# Mutating a nanobody against a DUF3253 domain-containing protein

Target, a DUF3253 domain-containing protein from Actinomycetes: MSGASSPGRDGERSRLLAHVRREPHPGGVADVDEVLERTIGALLDQRRPDASICPSEAARAVDPEGWRELMPAARAAAGRLAAAGEAEVTQGGEVVDVATARGPVRVRRPR

Starting nanobody, numbered sequentially along the chain: EVQLVESGGGVVQPGRSLRLSCAASGFDIGESIVHWVRQAPGKGLEWIGNIYVVGIAFYNPSLKSLVTISRDDSTNTLYLQMNSLRAEDTAIYYCARRKSVVRPVSSYYWGKGTLVTVSS

Co-folded model of the target and the binder:
């Protein structure tokens, strides 16, 4: 007779692990902004030099379930990379300022 | 069925290094955010670090110089390299998967743990 798994045990493990860290990892917290910046860089480095990505790719890579909540931070991270000269934000192939651009943008390495 | 199985624990002398493994099944470790945590005898859980989908690892600052997390997508395995081990590193070491960092409720999957004893 297979015993039904106890819901309390699985939930207890989940609560215990969540209790250890409040996520993101607080004691060694790279804030989400730093994680998104490094993620954009890593995604670009994993692609062809002339490829572009959508900021949603970085948001999804950081949080597959909650990525929509990360979209403003992902766009801001792209902007910081652009301000540092490490990336360009584009719309329709034209370099734009992510702070004033409306609608979807792409991110690429500078030409 | 989602499973995480830690291995590589044992008795080691202070100052030595040890590499722990976490074999994942039932999900792709390269598409998940996976953590290492530990629990010393009589203490609460301590977060060691995690690795994100793109392979970037983040660490508890108090442990950052002593540990390295890596992942092998082809074997679906997570690793924890620990260096310069001390008696206070004696603990049960667990790997754990959490599905979301921003959502308030997320299921965790975690393993049975592997014991590391640092003793002369």
């Amino acid at each position: 007779m297979s015993g039904a798994s106890s819901p309390g045990r699985d939930g207890e493990r989940s609560r215990l692990l969540a209790h250890v860290r409040r996520e993101p990892h607080p004691g060694g917290v790279a804030d989400v902004d730093e994680v998104l910046e490094r993620t954009i860089g890593a995604l670009l480095d994993q692609r062809r030099p002339d490829a572009s990505i959508c900021p949603s790719e970085a948001a999804r890579a950081v949080d597959p379930e909650g990525w929509r909540e990360l979209m403003p931070a992902a766009r801001a991270a792209a902007g910081r990379l652009a301000a540092a000269g490490e990336a360009e934000v584009t719309q329709g192939g034209e370099v734009v300022d992510v702070a004033t651009a409306r609608g979807p943008v792409r991110v690429r390495r500078p030409r | 069925e989602v499973q995480l199985v830690e291995s590589g624990g044992g008795v080691v002398q202070p100052g030595r290094s040890l590499r722990l493994s976490c074999a994942a099944s039932g999900f792709d470790i390269g598409e998940s955010i996976v953590h290492w945590v530990r629990q010393a005898p009589g203490k609460g859980l301590e977060w060691i670090g995690n690795i994100y989908v793109v392979g970037i690892a983040f660490y508890n600052p108090s442990l950052k110089s002593l540990v390295t997390i890596s992942r092998d997508d082809s074997t679906n395995t997570l690793y924890l390299q620990m260096n310069s081990l001390r008696a206070e590193d004696t603990a049960i070491y667990y790997c754990a998967r959490r599905k979301s960092v921003v959502r308030p409720v997320s299921s965790y999957y975690w393993g049975k743990g592997t014991l590391v004893t640092v003793s002369s």

All structures and binding effects here are computed, not measured, and may be mistaken.

## p.Ile56Asp + p.Val101Asn

Binder Ile56, in CDR2, rests against target Arg38, while Val101, in CDR3, touches target Asp63 and hydrogen-bonds to it through the backbone. The mutant scores far below the starting nanobody, which remains the working design. No reliable binding arrangement emerges, so there are no new contacts to read. One or both sites may need a nonpolar side chain.

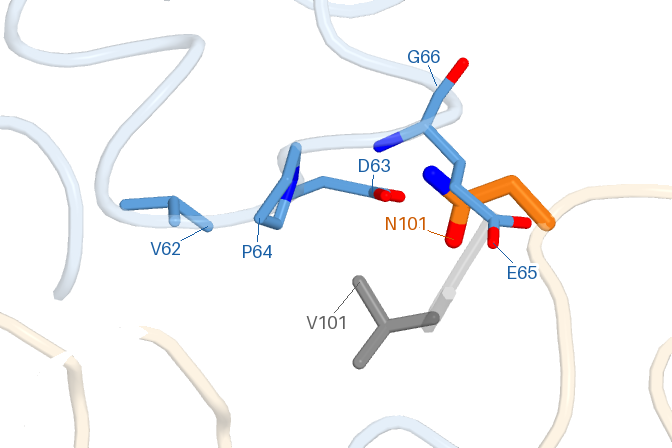
Binder p.Val101Asn laid onto the earlier pose near target Val62 and Asp63, with the old side chain gray, the new one orange and target residues blue. Dashes in these pictures mark polar contacts in a single prediction; a bond that most other predictions lack is treated as absent in the text.

## p.Tyr52Trp + p.Val54Ile + p.Ile56Gly

In CDR2, Tyr52 touches target Val35 and Val62, Val54 meets target Thr39, Ala42 and Leu43, and Ile56 covers target Arg38. Predicted binding is much weaker. Again the nanobody cannot be placed with confidence. Enlarging two side chains and removing a third plausibly spoils the fit against this helical surface.

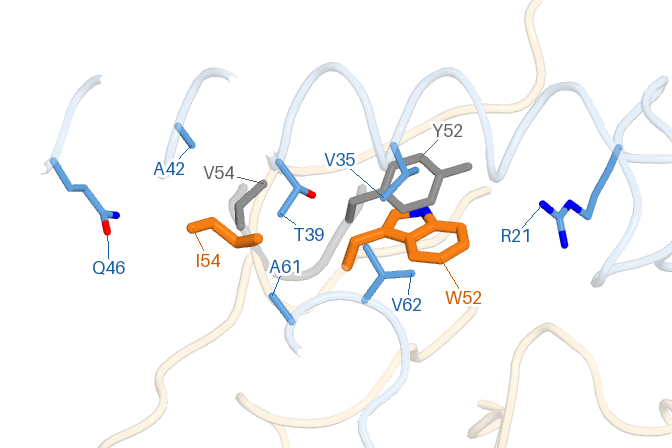
Binder p.Tyr52Trp and p.Val54Ile with target Val35, Thr39, Ala42 and Val62.

## p.Ile56Val + p.Arg98Thr

Binder Ile56 leans on target Arg38, and Arg98, in CDR3, only grazes target Glu23. The calculation favors this pair, and it becomes the working design. Val56 keeps the contact, Thr98 has no lasting partner, and the nanobody shifts, giving up some CDR3 contacts. These changes do not explain the gain.

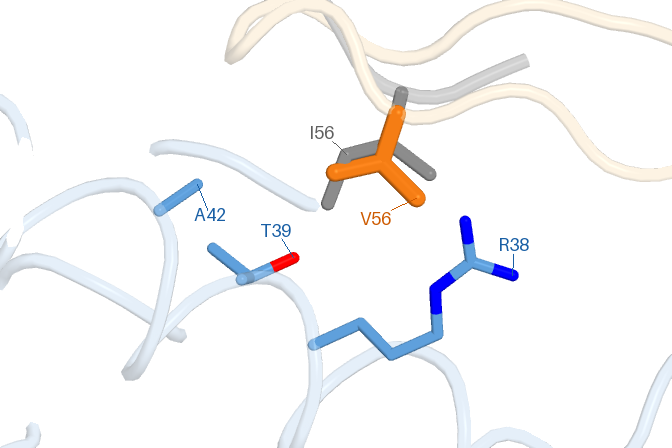
Binder p.Ile56Val beside target Arg38, Thr39 and Ala42.

## p.Phe58Arg + p.Lys99Thr

The CDR2 ring of Phe58 lies across target Glu34, Val35 and Arg38, and CDR3 Lys99 skims target Asp63 to Glu65. The mutant scores below the working design. In a shifted pose, Arg58 touches target Asp31 and Val35, and Thr99 hydrogen-bonds to target Glu65. That bond may not repay the loss of the ring and of the backbone bond from binder Val54 to target Gln46.

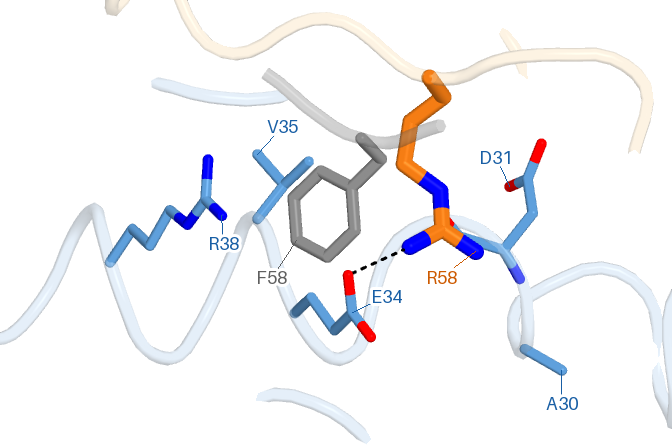
Binder p.Phe58Arg with target Asp31, Glu34, Val35 and Arg38.

## p.Phe58Trp + p.Val105Tyr

Binder Phe58 covers the same helical patch, while CDR3 Val105 touches target Ser14. Predicted binding is weaker. Trp58 keeps the old ring's partners, but Tyr105 hardly reaches the serine and the pose moves. Extra bulk at either site could be responsible.

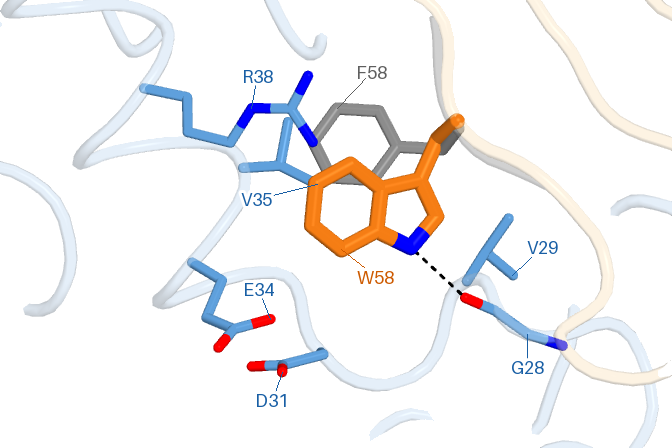
Binder p.Phe58Trp near target Glu34, Val35 and Arg38, with the old binder laid onto the new pose.

## p.Tyr52Ile + p.Val54Tyr + p.Tyr109Asp

Binder Tyr52 contacts target Val35, Val54 sits among target Thr39, Ala42 and Leu43, and CDR3 Tyr109 has no stable partner. This combination is disfavored by the calculation. Ile52 moves to target Ala61, Tyr54 reaches target Leu43, Glu57 and Ala61, and Asp109 stays unengaged. Binder Val56 leaves target Arg38, suggesting that the reshaped CDR2 no longer seats along the helix.

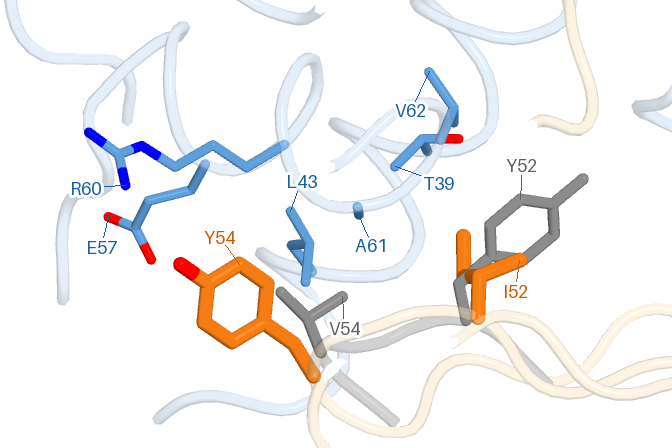
Binder p.Tyr52Ile and p.Val54Tyr near target Leu43, Glu57 and Ala61, with the old binder laid onto the new pose.

## p.His35Tyr + p.Tyr52Ile

Binder His35, in CDR1, makes no persistent contact, and Tyr52 touches target Val35. The pair scores below the working design. Binder Tyr35 finds no partner either, and Ile52 settles on target Thr39 and Val62. Binder Val54 and Val56 lose helix contacts as the pose shifts, so the ring at 52 may help position its neighbors.

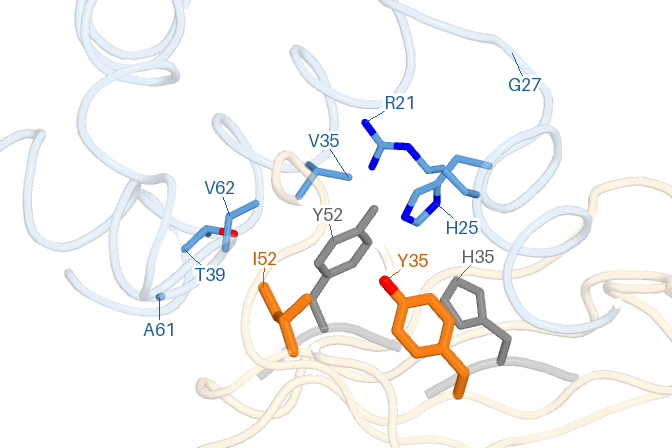
Binder p.His35Tyr and p.Tyr52Ile with target Val35, Thr39 and Val62.

## p.Val101Ile + p.Val102Leu + p.Tyr108Asp

In CDR3, Val101 touches target Val62, Val102 meets target Glu69 and Leu70, and Tyr108 rests on target Leu17. Predicted binding is stronger, and all three mutations are carried forward. Ile101 adds contacts with target Val32 and Asp63, Leu102 adds target Gly66, and both keep their backbone bonds to Asp63. Asp108 only brushes target Leu17, so fuller nonpolar packing at 101 and 102 is the likelier benefit.

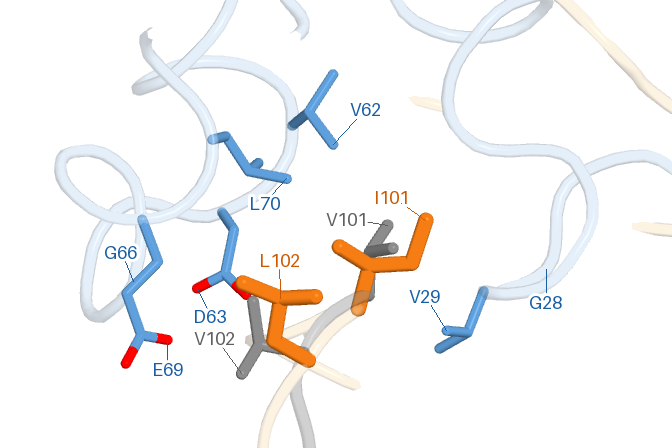
Binder p.Val101Ile and p.Val102Leu with target Val62, Asp63, Gly66 and Leu70.

## p.Phe58Arg + p.Ser100Thr + p.Val105Ser

Binder Phe58 spans target Glu34, Val35 and Arg38, CDR3 Ser100 hydrogen-bonds to target Arg21 and Asp63, and Val105 grazes target Glu65. The calculation strongly disfavors the mutant. Thr100 keeps both bonds and Ser105 remains peripheral. Arg58 forms a salt bridge with target Asp31 but covers less helix, and binder Val54 loses its bond to target Gln46, making the arginine the main suspect.

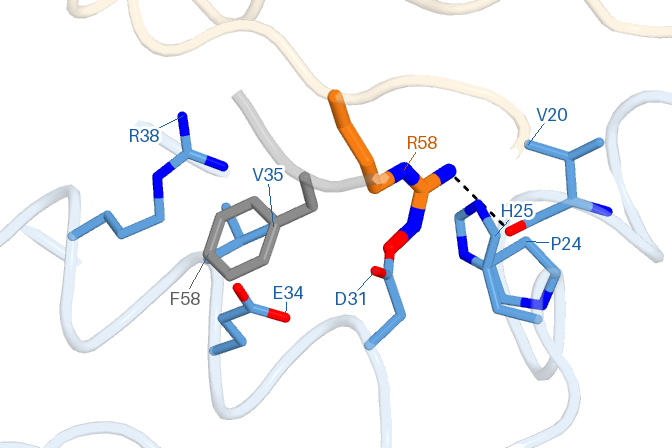
Binder p.Phe58Arg among target Asp31, Glu34, Val35 and Arg38.

## p.Ile33Val + p.Ser100Met + p.Leu102Asp

CDR1 Ile33 lightly touches target Val62, Ser100 bonds to target Arg21 and Asp63, and Leu102 lies against target Gly66, Glu69 and Leu70. The result falls far below the working design. Val33 changes little, but Met100 loses both bonds, Asp102 disengages and binder Ile101 releases target Asp63. Methionine lacks the hydroxyl, and the new carboxylate is probably repelled by this acidic stretch.

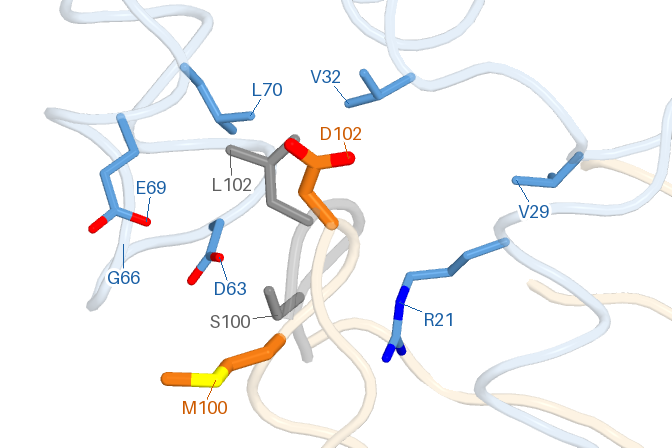
Binder p.Ser100Met and p.Leu102Asp with target Arg21, Asp63, Glu69 and Leu70.

## p.Val53Leu + p.Phe58Arg

In CDR2, Val53 just reaches target Ala61, while Phe58 covers target Glu34, Val35 and Arg38. Predicted binding weakens. Leu53 gains contact with target Ala61 and Pro64, and Arg58 pairs with target Asp31. As in the other Arg58 mutants, helix coverage shrinks and the bond to target Gln46 goes, so a salt bridge seems a poor exchange for the ring.

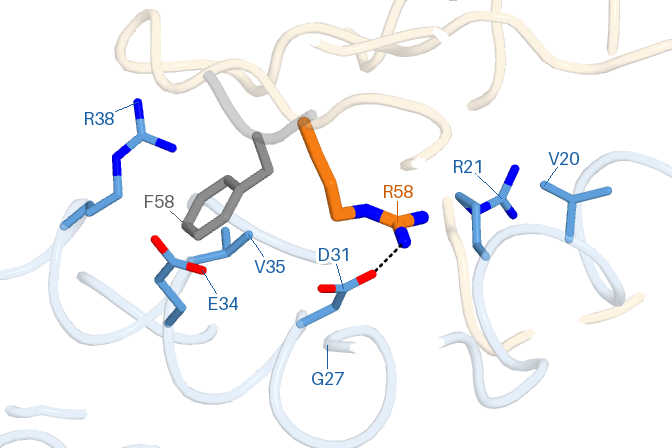
Binder p.Phe58Arg beside target Asp31, Val35 and Arg38.

## p.Asn50Thr + p.Ser100Asn + p.Arg103Gly

CDR2 Asn50 has no regular partner, Ser100 bonds to target Arg21 and Asp63, and CDR3 Arg103 forms a salt bridge with target Glu69. The mutant is disfavored by the calculation. Asn100 merely touches the aspartate, and neither Thr50 nor Gly103 engages in the shifted pose. The lost polar links probably account for the decline.

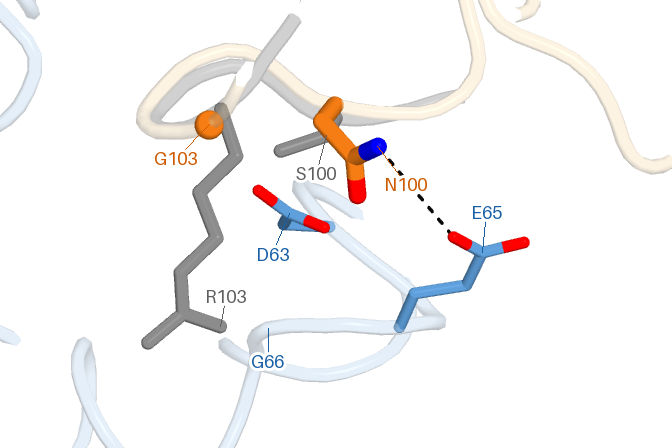
Binder p.Ser100Asn and p.Arg103Gly near target Asp63, Glu65 and Gly66, with the old binder laid onto the new pose.

## p.Ile101Ala + p.Pro104Asp + p.Asp108Gln

Binder Ile101 nestles against target Val32, Val62 and Asp63. Farther along CDR3, Pro104 grazes target Arg21 and Asp108 grazes target Leu17. This mutant scores below the working design. Asp104 gains a backbone bond to target Ser14 and Gln108 settles on the leucine, but binder residues 101 and 102 lose their bonds to target Asp63. Alanine is probably too small to hold the loop there.

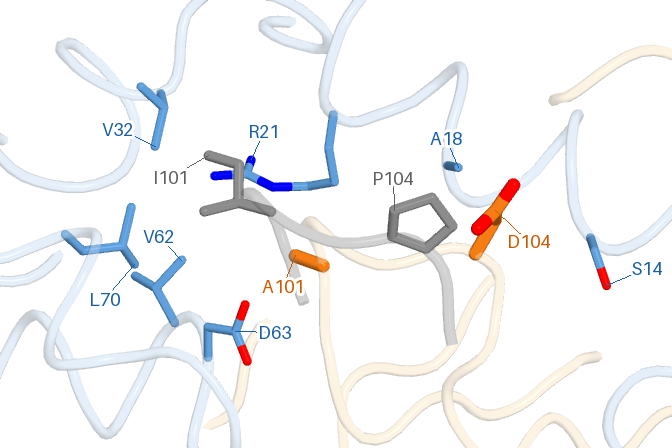
Binder p.Ile101Ala and p.Pro104Asp with target Ser14, Val32, Val62 and Asp63.

## p.Phe58Ser + p.Ile101Leu + p.Arg103Lys

Binder Phe58 lies on target Glu34, Val35 and Arg38, Ile101 contacts target Val32, Val62 and Asp63, and Arg103 pairs with target Glu69. Predicted binding is far weaker. Ser58 makes only glancing contact, Leu101 trades its valine partners for target Val20 and Arg21, and Lys103 touches target Glu65 and Gly66. Losing both the ring and the salt bridge could explain the drop, leaving the leucine's effect unclear.

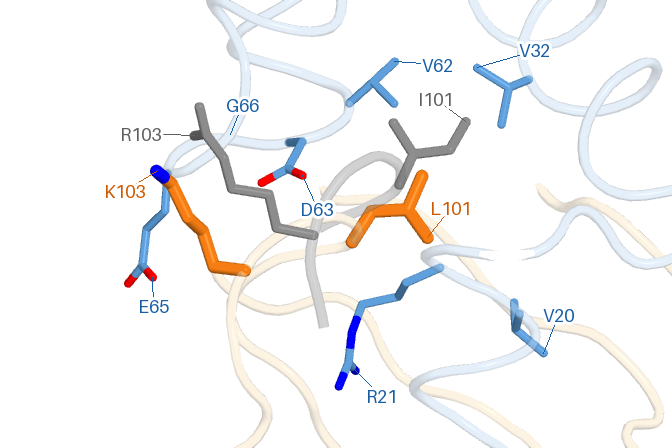
Binder p.Ile101Leu and p.Arg103Lys with target Val20, Arg21, Asp63 and Glu65.

## p.Ala57Thr + p.Ser100Thr + p.Ile101Leu

CDR2 Ala57 bonds through its backbone to target Arg38, Ser100 bonds to target Arg21 and Asp63, and Ile101 contacts target Val32, Val62 and Asp63. The mutant scores above the working design and replaces it. Thr57 keeps the backbone bond, and Leu101 fits against target Gly28, Val29, Val32 and Val62. Target Arg21 gains hydrogen bonds with the Thr100 side chain and the backbones of Leu101 and Arg103. This network plausibly supplies the gain, though Thr100 and Leu101 each also occur in a losing mutant that lacks Phe58.

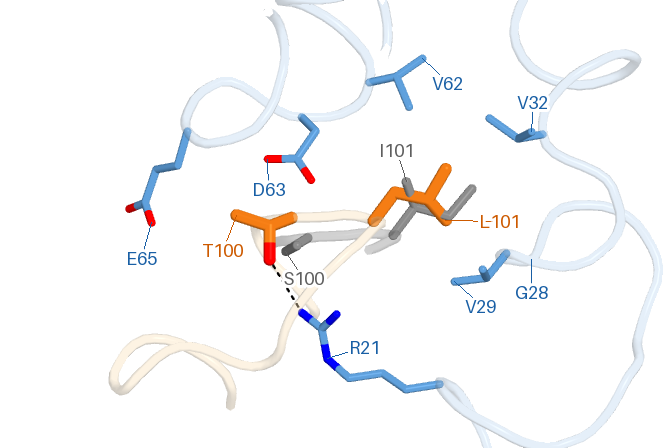
Binder p.Ser100Thr and p.Ile101Leu with target Arg21, Val29, Val32 and Asp63.

## p.His35Ile + p.Thr98Glu

Binder His35 now touches target Val20, and Thr98 rests against target Arg21. The pair is heavily disfavored by the calculation. Ile35 loses contact, and Glu98 only skims the arginine despite its opposite charge. Binder Asn50 and Tyr52 lose their bonds to the backbone of target Gly27 as the pose moves, suggesting a disturbance that spreads to CDR2.

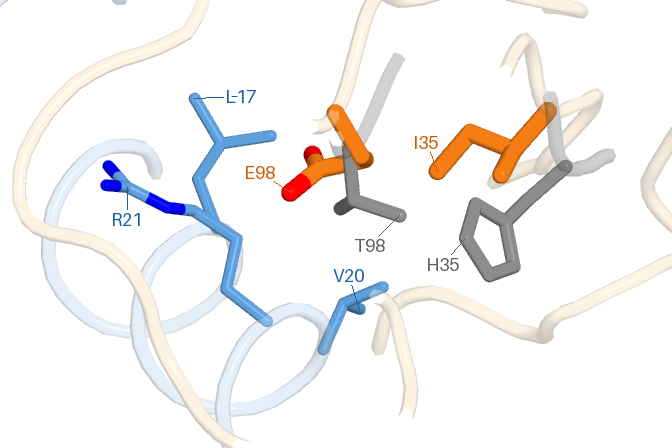
Binder p.His35Ile and p.Thr98Glu with target Leu17, Val20 and Arg21.

## p.Asn50Met + p.Val56Gly + p.Arg97His

Binder Asn50 hydrogen-bonds to the backbone of target Gly27, Val56 touches target Arg38, and CDR3 Arg97 brushes target Leu17. Predicted binding drops sharply. None of the new residues holds a contact, and the nanobody shifts, pulling framework Leu45 and Trp47 off target His19 and Pro26, respectively. The missing amide and valine side chain are the likely causes.

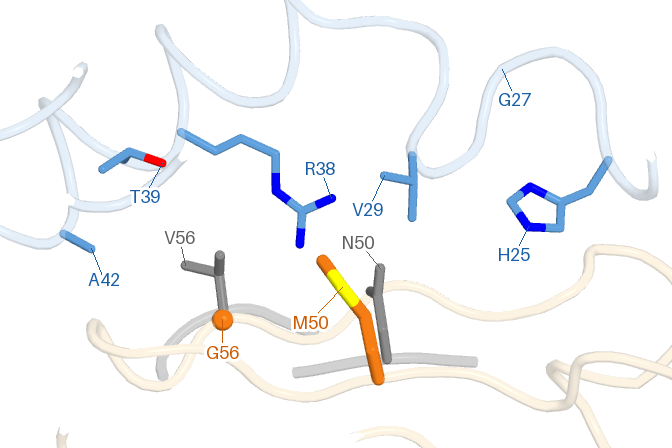
Binder p.Asn50Met and p.Val56Gly with target Gly27 and Arg38.

## p.Val34Met + p.Phe58Asp + p.Thr100Ser

CDR1 Val34 has no lasting target contact, and Phe58 now touches target Pro26 and Gly27 as well as the helix. Binder Thr100 bonds to target Arg21 and touches target Asp63 and Glu65. The mutant scores far below the working design. Met34 stays unengaged, Asp58 makes only faint contacts, and Ser100 bonds to target Asp63 instead of Arg21. A carboxylate near target Glu34 probably substitutes poorly for the ring, and the lost arginine bonds may add to the cost.

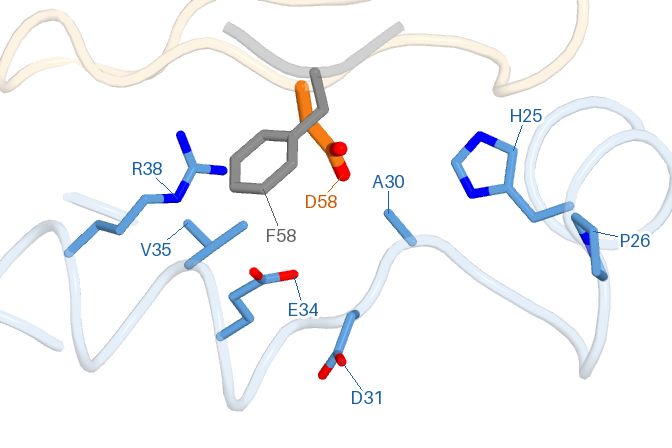
Binder p.Phe58Asp with target Pro26, Glu34, Val35 and Arg38.

## p.Val56Ala + p.Arg103Lys + p.Ser106Thr

Binder Val56 leans on target Arg38, Arg103 links target Arg21 and Glu69, and CDR3 Ser106 has no stable partner. Predicted binding is much weaker. Ala56 scarcely reaches its arginine, Thr106 remains free, and Lys103 keeps the backbone bond but loses the salt bridge. Binder Thr100 also loses its side-chain bond to target Arg21. Shorter side chains at 56 and 103 seem to cost more than a new salt bridge from binder Lys99 to target Glu65 returns.

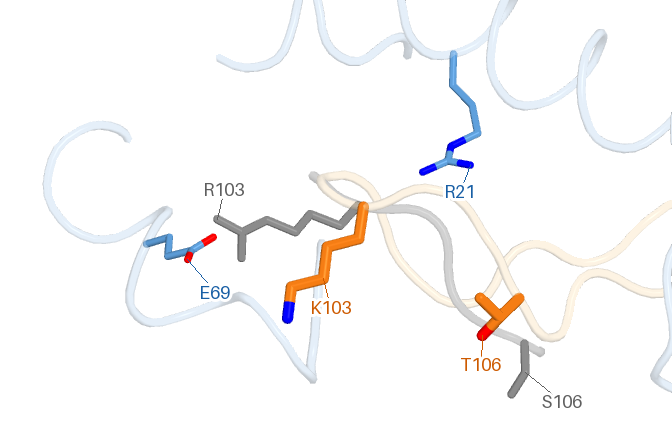
Binder p.Arg103Lys and p.Ser106Thr with target Arg21 and Glu69.

## The final design and what the predictions favor

The best design carries p.Ile56Val + p.Ala57Thr + p.Arg98Thr + p.Ser100Thr + p.Val101Leu + p.Val102Leu + p.Tyr108Asp. It scores far above the start, and its interface is confidently predicted.

Final nanobody: EVQLVESGGGVVQPGRSLRLSCAASGFDIGESIVHWVRQAPGKGLEWIGNIYVVGVTFYNPSLKSLVTISRDDSTNTLYLQMNSLRAEDTAIYYCARTKTLLRPVSSDYWGKGTLVTVSS

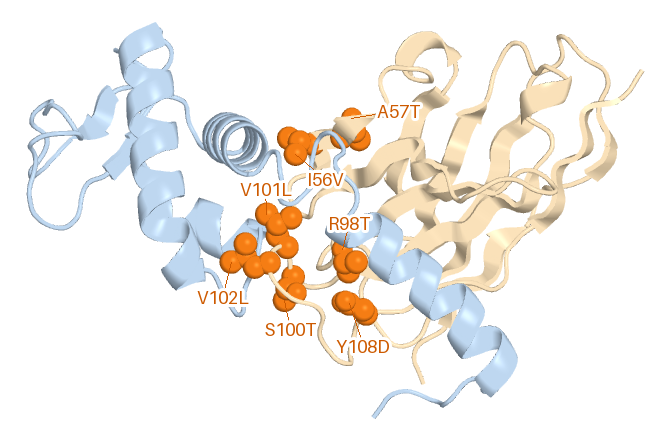
The final complex, with the target pale blue, the binder pale orange and side chains that differ from the start as orange spheres.

Every mutant combines mutations, so preferences at single positions are inferences. In CDR2, the predictions favor phenylalanine at 58, tyrosine at 52 and compact valines at 54 and 56, laid along the target helix from Glu34 to Gln46. Binder Asn50 and Tyr52 also hydrogen-bond to the backbone of target Gly27.

In CDR3, they favor a small hydroxyl side chain at 100 and substantial aliphatic ones at 101 and 102, whose backbones bond to target Asp63. Arginine at 103 reaches target Glu69. The loop also gathers around target Arg21, which forms a salt bridge with binder Asp108. Binder His35 and framework Val37, Leu45, Trp47 and Trp110 extend the interface over target residues between Arg13 and Pro26.

The calculations argue against replacing Phe58, trimming 56 or 101 to alanine, shortening Arg103, or placing acids at 56, 58, 98 or 102. They favor keeping close nonpolar packing and backbone hydrogen bonds over trading them for a new salt bridge.